Changing a minibinder against a prolyl 4-hydroxylase domain protein

The target was a prolyl 4-hydroxylase alpha subunit domain-containing protein from Pseudomonadota.

Target sequence: MSAHSPFVEARPVGGRRLFVVDGLFKPDFVRALHVILLRQSFSLSDYDTEATERIRHWKSEFPPVFFAANPLLQVWHDMVVAKTTELFAGSTLVLDRVHANAHLFGDHQHAHIDTNPGVTAIYYANPEWQDDWQGETIFYALNGEPWHALAPKPGRLAVFEGNIVHRGGVPARSCFTARLSVAFKFTGS

Starting minibinder: QEIDPEAARRMLRYWEEYYRIDQDPNATPEERERAEEARREFLRLLAEIYGKTEEEAEELLEDKGFL

The predicted pose of the binder on its target:
């Protein structure tokens, strides 16, 4: 019964671990959380590399007090952390920061890594996503080829080694909502 | 960070057992009983971890669609 989680699919990238977690959160919860996250303040302050610093996208930082002020947010946070730790059992992970990114049509995110060593968990926060809206997160193989495209499906987690080159997709012009994601970034010390 | 990692992991495991079965329209009566037990254990752990009664925890989670 409990030998494997039914919610997890492994999609390795050149021997480095990438896990896709679907169906862990109920649709009604994804909708309720989305409302809370959209009410947060976003600033045009995030960028991906020093070389691309002038191309910015929207970010909201979530310090520990954000979660502590709302038991529902704390439960969500703790379940993401627990799932990440479970998937990377054998590593000593320390959660460094949590932030949301919002991308609108016309925004841009460059391919980058998050940490080395480390782990990132991305929660996809939109309560609805149509395939035609695009916005896939692209993960790149070591040779630079795009390898996996992950749709930002409602309530999905992507949990991966922080040295995997990736970029968040931006929604196509047919999408009138912001693509919202929350990154939990862990160092592997 | 103050949460016990082992307690959080047990909470997650009970949640997964419950929700996997809850989503299965073909679950047997025996499976549904196990899911209900897992649901109760999830709520008990959540209440203990966050300093709530089980009733408070259940109400919070149901109101916001988690449960």
């Amino acid at each position: 019964m409990s030998a494997h989680s039914p919610f997890v699919e492994a999609r390795p990238v050149g021997g480095r671990r990438l896990f896709v977690v679907d169906g862990l959160f109920k649709p009604d919860f994804v909708r309720a959380l989305h409302v809370i996250l959209l009410r947060q303040s976003f600033s045009l302050s995030d960028y991906d590399t020093e070389a691309t610093e002038r191309i910015r996208h929207w970010k909201s930082e979530f310090p520990p007090v954000f979660f502590a002020a709302n038991p529902l947010l704390q439960v969500w946070h703790d379940m993401v952390v627990a799932k990440t730790t479970e998937l990377f059992a054998g590593s000593t992970l320390v959660l460094d920061r949590v932030h949301a990114n919002a991308h609108l049509f016309g925004d841009h995110q460059h391919a980058h890594i998050d940490t080395n060593p480390g782990v990132t968990a991305i929660y996809y926060a939109n309560p609805e996503w149509q395939d035609d809206w695009q916005g896939e997160t692209i993960f790149y193989a070591l040779n630079g080829e795009p390898w996996h495209a992950l749709a930002p499906k409602p309530g999905r987690l992507a949990v991966f080694e922080g040295n995997i080159v990736h970029r968040g997709g931006v929604p196509a012009r047919s999408c009138f909502t912001a693509r919202l994601s929350v990154a939990f970034k862990f160092t592997g010390s | 960070q103050e949460i016990d990692p082992e307690a959080a992991r047990r909470m997650l495991r009970y949640w997964e057992e419950y929700y996997r079965i809850d989503q299965d329209p073909n679950a047997t009566p025996e499976e549904r009983e196990r899911a209900e037990e897992a649901r109760r254990e999830f709520l008990r752990l959540l209440a203990e971890i966050y300093g709530k009664t089980e009733e408070e925890a259940e109400e919070l989670l149901e109101d916001k669609g988690f449960l």

Every verdict on binding came from a computed assessment of a predicted structure, so neither structures nor outcomes were measured.

The first design made two changes to the starting binder, which served as the initial reference: Ile3 to Glu and Glu16 to Asp. Ile3, in the opening loop, rested against the target's Asp78. Glu16, in helix 1, hydrogen-bonded to the target's Ser5, lay against Phe7 and Leu24, and formed a salt bridge with Lys83, close to the like-charged Glu86. The variant was predicted to bind far worse and was dropped. It could not be placed reliably on the target. Glu3 may have repelled Asp78, or the shorter Asp16 may have fallen short of Lys83, but the effects could not be separated.

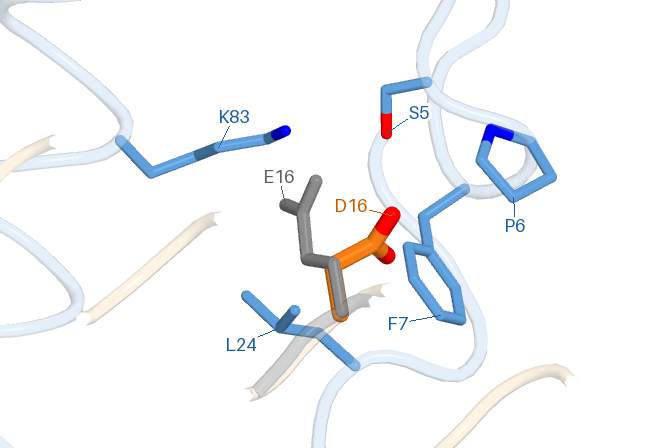
Glu16 (gray) to Asp (orange), overlaid on the earlier pose, with target Ser5, Pro6, Phe7, Leu24 and Lys83 in blue. Here and below, any dashes link polar atoms that lie close in one sampled model; only those that persist from model to model count as bonds in the text.

The next design changed only Glu16 to Tyr, replacing the partner of the target's Ser5 and Lys83 with an aromatic residue. The expected effect on affinity was strongly detrimental. No dependable binding arrangement emerged. Tyrosine could not supply the salt bridge, and its ring may have been too bulky beside the target's Phe7 and Leu24.

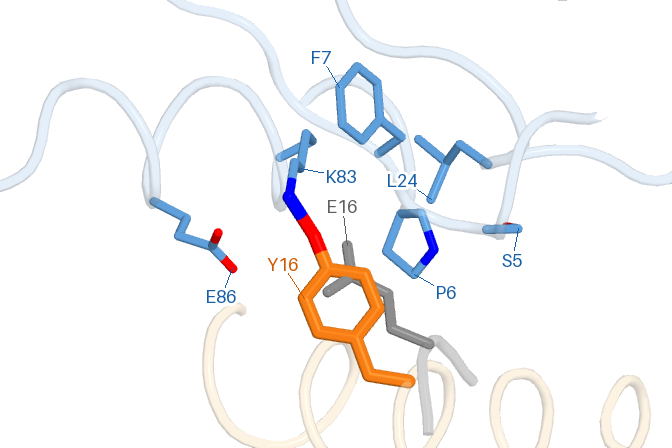
Glu16 to Tyr, with target Ser5, Pro6, Phe7, Leu24, Lys83 and Glu86.

Glu16 to Lys was then paired with Lys64 to Glu, reversing both the charge facing the target's Lys83 and that of a helix 3 residue touching its Leu72. The modelled consequence was that binding worsened greatly. The binder's placement was again uncertain. Repulsion between Lys16 and the target's Lys83 was a plausible cause, though Glu64 may have contributed. Together, the replacements at position 16 suggested that both the charge and the reach of glutamate mattered.

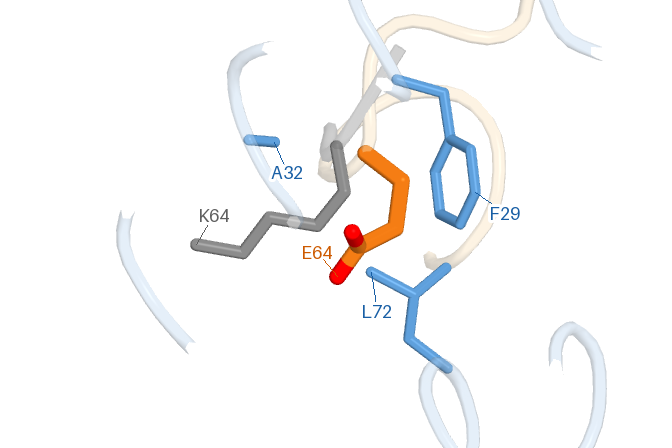
Lys64 to Glu, overlaid on the earlier pose, with target Phe29, Ala32 and Leu72.

Another design changed Leu60 to Lys in helix 3, where the leucine sat against the target's Pro71. The prediction was highly unfavorable. Lys60 kept no consistent contact with the target. A proline ring offers a nonpolar surface, which probably suited a compact hydrophobic neighbor better than a flexible, charged one that prefers water.

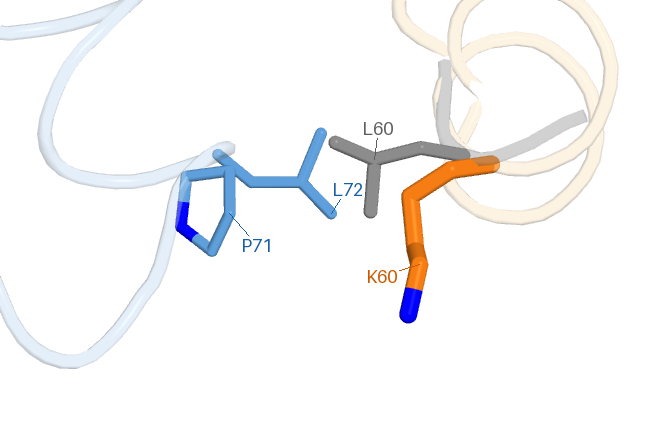
Leu60 to Lys, with target Pro71 and Leu72.

In the binder's closing loop, Phe66 to Arg replaced a ring nestled among the target's Phe25, Phe29, Leu72, Val75 and Met79. Computed affinity fell sharply. The variant had no trustworthy position on the target, likely because this greasy patch offered nothing to offset the cost of burying a charge.

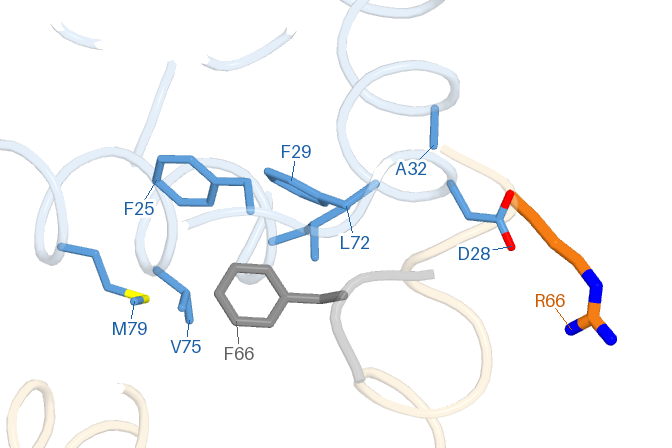
Phe66 to Arg, overlaid on the earlier pose, with target residues including Phe25, Phe29, Leu72, Val75 and Met79.

Arg20 to Glu reversed the charge of a helix 1 residue that leaned on the target's Pro6. Assessed against the target, the variant showed a large predicted loss in affinity, and the starting binder remained the reference. Glu20 still touched Pro6, so the contacts did not explain the loss.

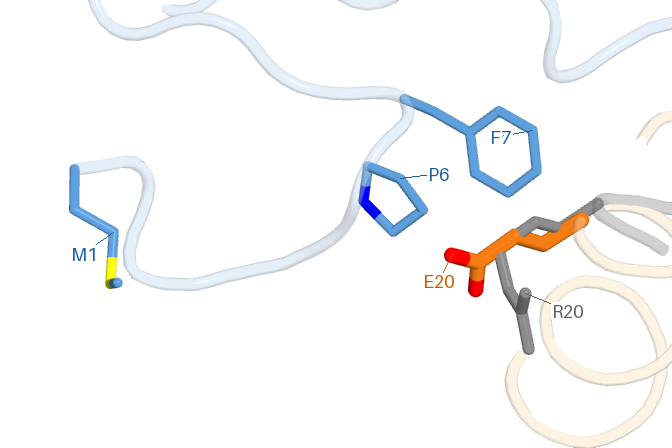
Arg20 to Glu, with target Met1, Pro6 and Phe7.

Lys64 to Gly removed the side chain that met the target's Leu72 from the end of helix 3. This variant was a keeper, predicted to bind better, and became the reference. Gly64 only grazed the target's Asp28, Phe29, Ala32 and Leu72, and the binder's Tyr19 lost its contact with target Phe7. Better packing was therefore an unlikely explanation. Glycine allows backbone angles that other residues resist, which may have helped the adjoining loop settle against the target.

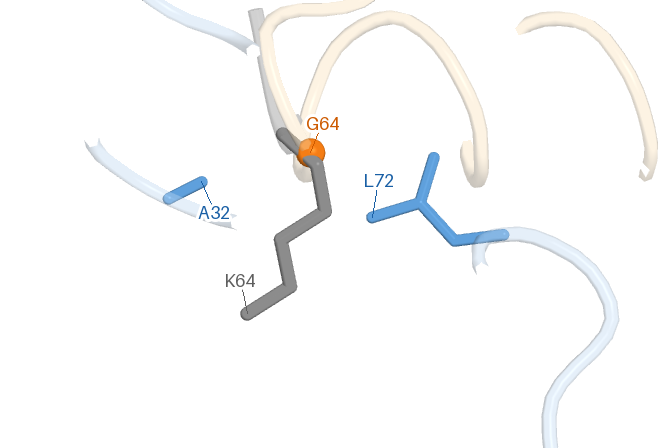
Lys64 to Gly, with target Ala32 and Leu72.

With Gly64 in place, the next design changed Ile3 to Pro beside the target's Asp78. Essentially no effect on affinity was expected, and the change was not retained. Pro3 touched Asp78 too, suggesting that this contact did not specifically need isoleucine.

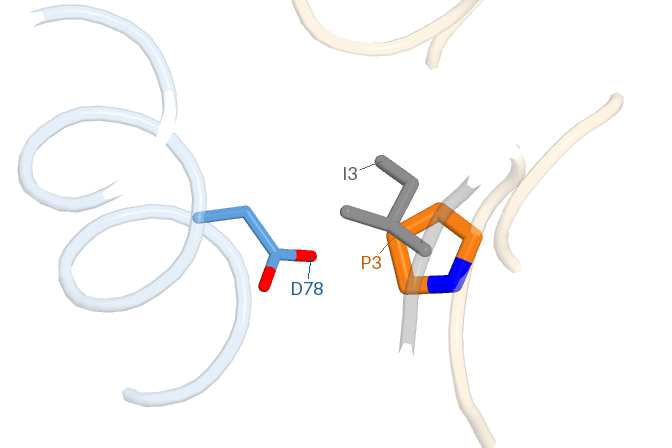
Ile3 to Pro, with target Asp78.

Gln1 to Arg and Arg10 to Glu came together. Gln1, at the binder's tip, touched the target's Pro64, while Arg10 in helix 1 had no regular partner on the target. Predicted binding held about level, and the reference stood. Neither new residue engaged the target consistently, and the binder's Arg20 lost contact with target Pro6. The lost contacts apparently counted for little, unless opposing effects cancelled.

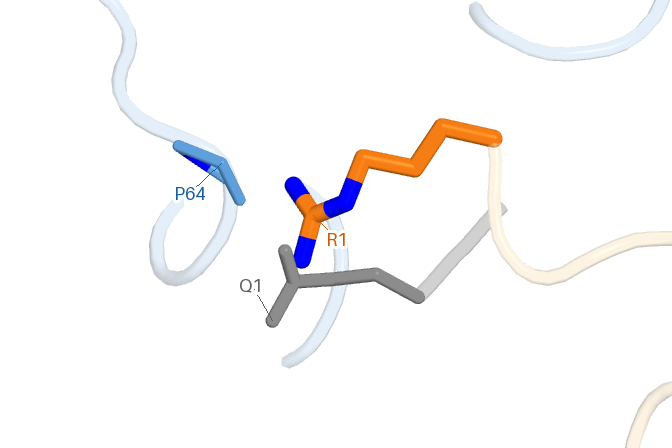
Gln1 to Arg, with the earlier binder overlaid on the new pose, beside target Pro64.

Tyr19 to Val put a small branched side chain in helix 1, where the reference's ring lay along the target's Gly23, Leu24, Phe25 and Lys26. The change was favorable for modelled binding and joined Gly64 in the reference. Val19 contacted the target's Phe7 and Lys26, and the binder's neighboring Tyr18 gained a hydrogen bond to Lys26. Removing the large ring may have let this part of the helix sit more snugly.

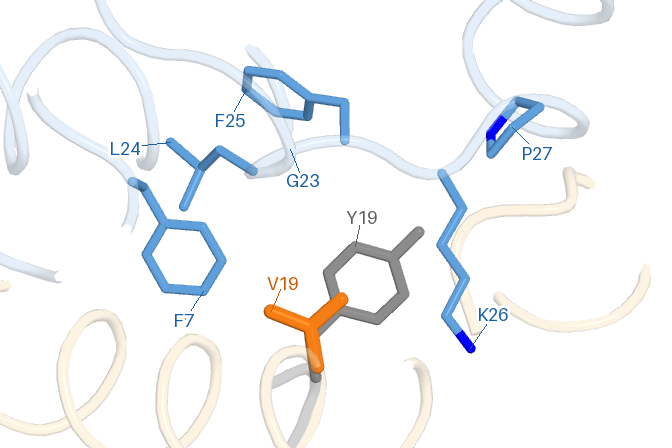
Tyr19 to Val, with target Phe7, Gly23, Leu24, Phe25, Lys26 and Pro27.

The following design combined Leu43 to Val with Leu60 to Ile. Leu43, in helix 2, made no lasting target contact, whereas Leu60 met the target's Pro71. Predicted affinity improved, and both changes entered the reference. Val43 stayed out of the interface and Ile60 kept the Pro71 contact. Elsewhere, the binder's Met11 gained packing against target Asp78, its Tyr18 packed against target Lys26, and its Tyr50 gained a hydrogen bond to the backbone of target Gln74, while its Lys52 left Pro71. The helices may have shifted subtly, but neither change could be credited alone. Unlike lysine, isoleucine kept position 60 hydrophobic.

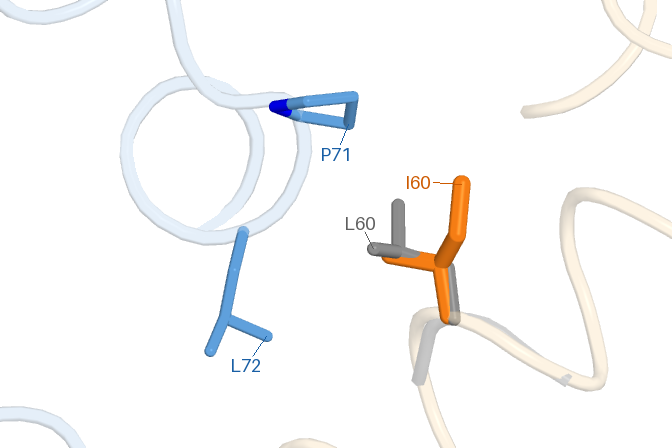
Leu60 to Ile, with target Pro71 and Leu72.

Ala7 to Lys and Tyr14 to His altered helix 1 positions that had no persistent contact with the target. The computed result was no appreciable change in affinity, and neither was adopted. The new side chains also stayed clear of the target, which probably explained the tolerance, although the binder's Lys52 regained contact with target Pro71.

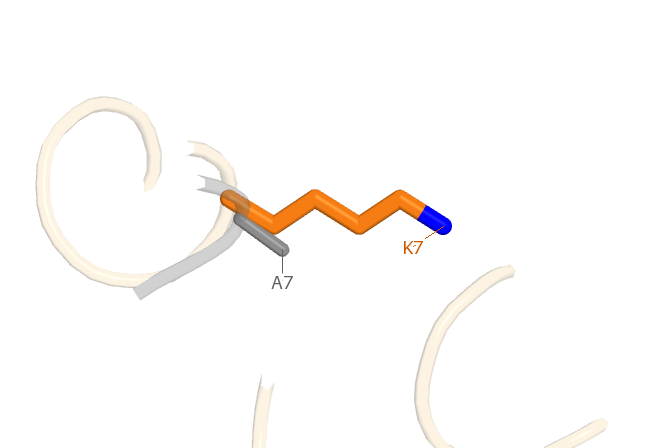
Ala7 to Lys, with no target residue near enough to draw.

Leu67 to His changed the binder's terminal residue, whose backbone hydrogen-bonded to the target's Lys26. This variant was one to drop, with far weaker predicted binding. His67 merely brushed the target's Lys26 and Asp28, without the hydrogen bond. The binder's Met11 lost target Asp78 and Met79, its Leu12 traded target Glu86 for Leu24, and its Phe66 gained Met79. A backbone bond needs no particular side chain in principle, but the more polar histidine may have repositioned the tail and disturbed the wider fit.

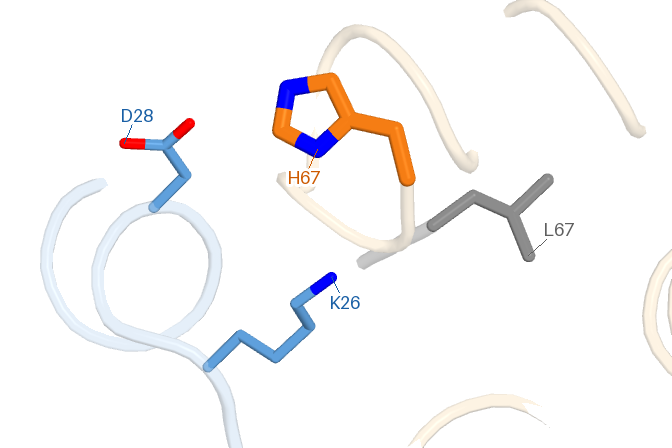
Leu67 to His, with target Lys26 and Asp28.

Ile3 to Pro then returned alongside Gln23 to Ala. Ile3 still lay against the target's Asp78, and Gln23 in helix 1 only skimmed the target's Phe7 and Gly23. The pair was about neutral for predicted binding, leaving the reference unchanged. Pro3 preserved the Asp78 contact, while Ala23 had no stable partner, suggesting that the glutamine's light touch contributed little.

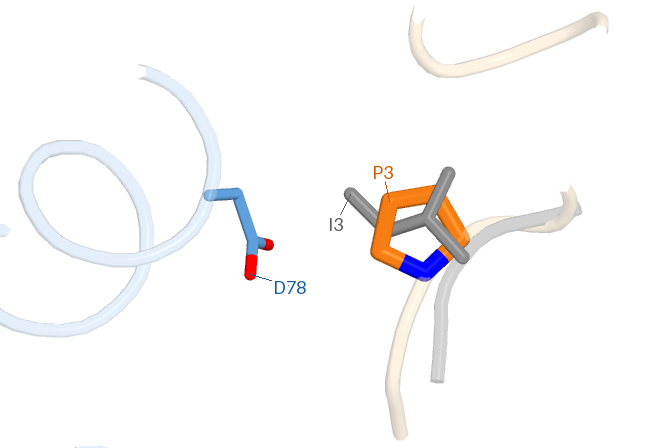
Ile3 to Pro, beside target Asp78.

Glu36 to Ala removed a charge from helix 2, at a position with no sustained target contact. Modelled affinity was roughly maintained, and the change was not carried forward. Ala36 likewise did not engage the target, so the charge there seemed dispensable.

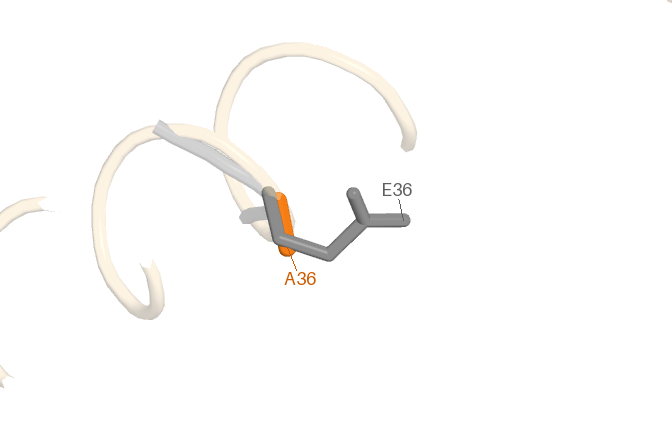
Glu36 to Ala, with no target residue close enough to show.

The best design overall carried Tyr19 to Val, Leu43 to Val, Leu60 to Ile and Lys64 to Gly. It was predicted to bind far better than the starting binder, with a confidently modelled interface.

Final sequence: QEIDPEAARRMLRYWEEYVRIDQDPNATPEERERAEEARREFVRLLAEIYGKTEEEAEEILEDGGFL

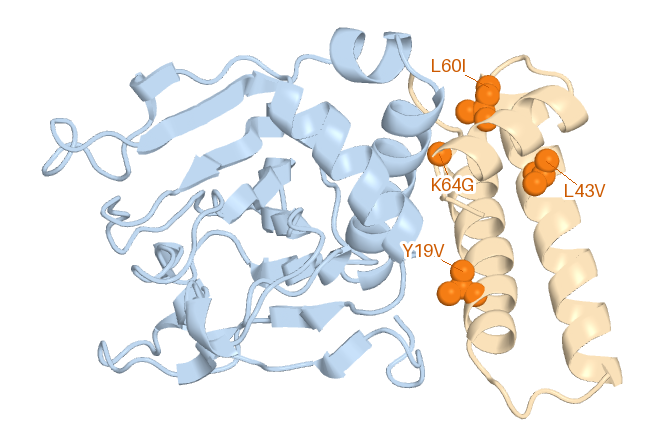
The final complex, with the target pale blue, the binder pale orange and the side chains that differ from the start as orange spheres.

The predictions favored a binder that covered the target's nonpolar surface with hydrophobic side chains. In the final model, the binder's Phe66 met target Phe25, Phe29 and Val75, its Met11, Trp15 and Phe42 gathered around Met79, its Leu46 and Leu61 met Val75, and its Ile60 met Pro71. Polar contacts accompanied this packing: binder Glu16 paired with target Lys83, Tyr18 and Asp22 engaged target Lys26, Trp15 bonded to the backbone of target Leu24, and Tyr50 bonded to target Asp78 and the nearby backbone. The backbones of Gly65 and Leu67 held the tail to target Phe29 and Lys26. Many of these positions were never varied, so their importance was inferred from structure alone.

Among the positions tested, the predictions favored glutamate at 16, valine over tyrosine at 19, arginine over glutamate at 20, a branched hydrophobic residue at 60, glycine at 64, phenylalanine at 66 and leucine at 67. They argued against giving up the Glu16 salt bridge, placing a positive charge at 60 or 66, or ending the chain in histidine.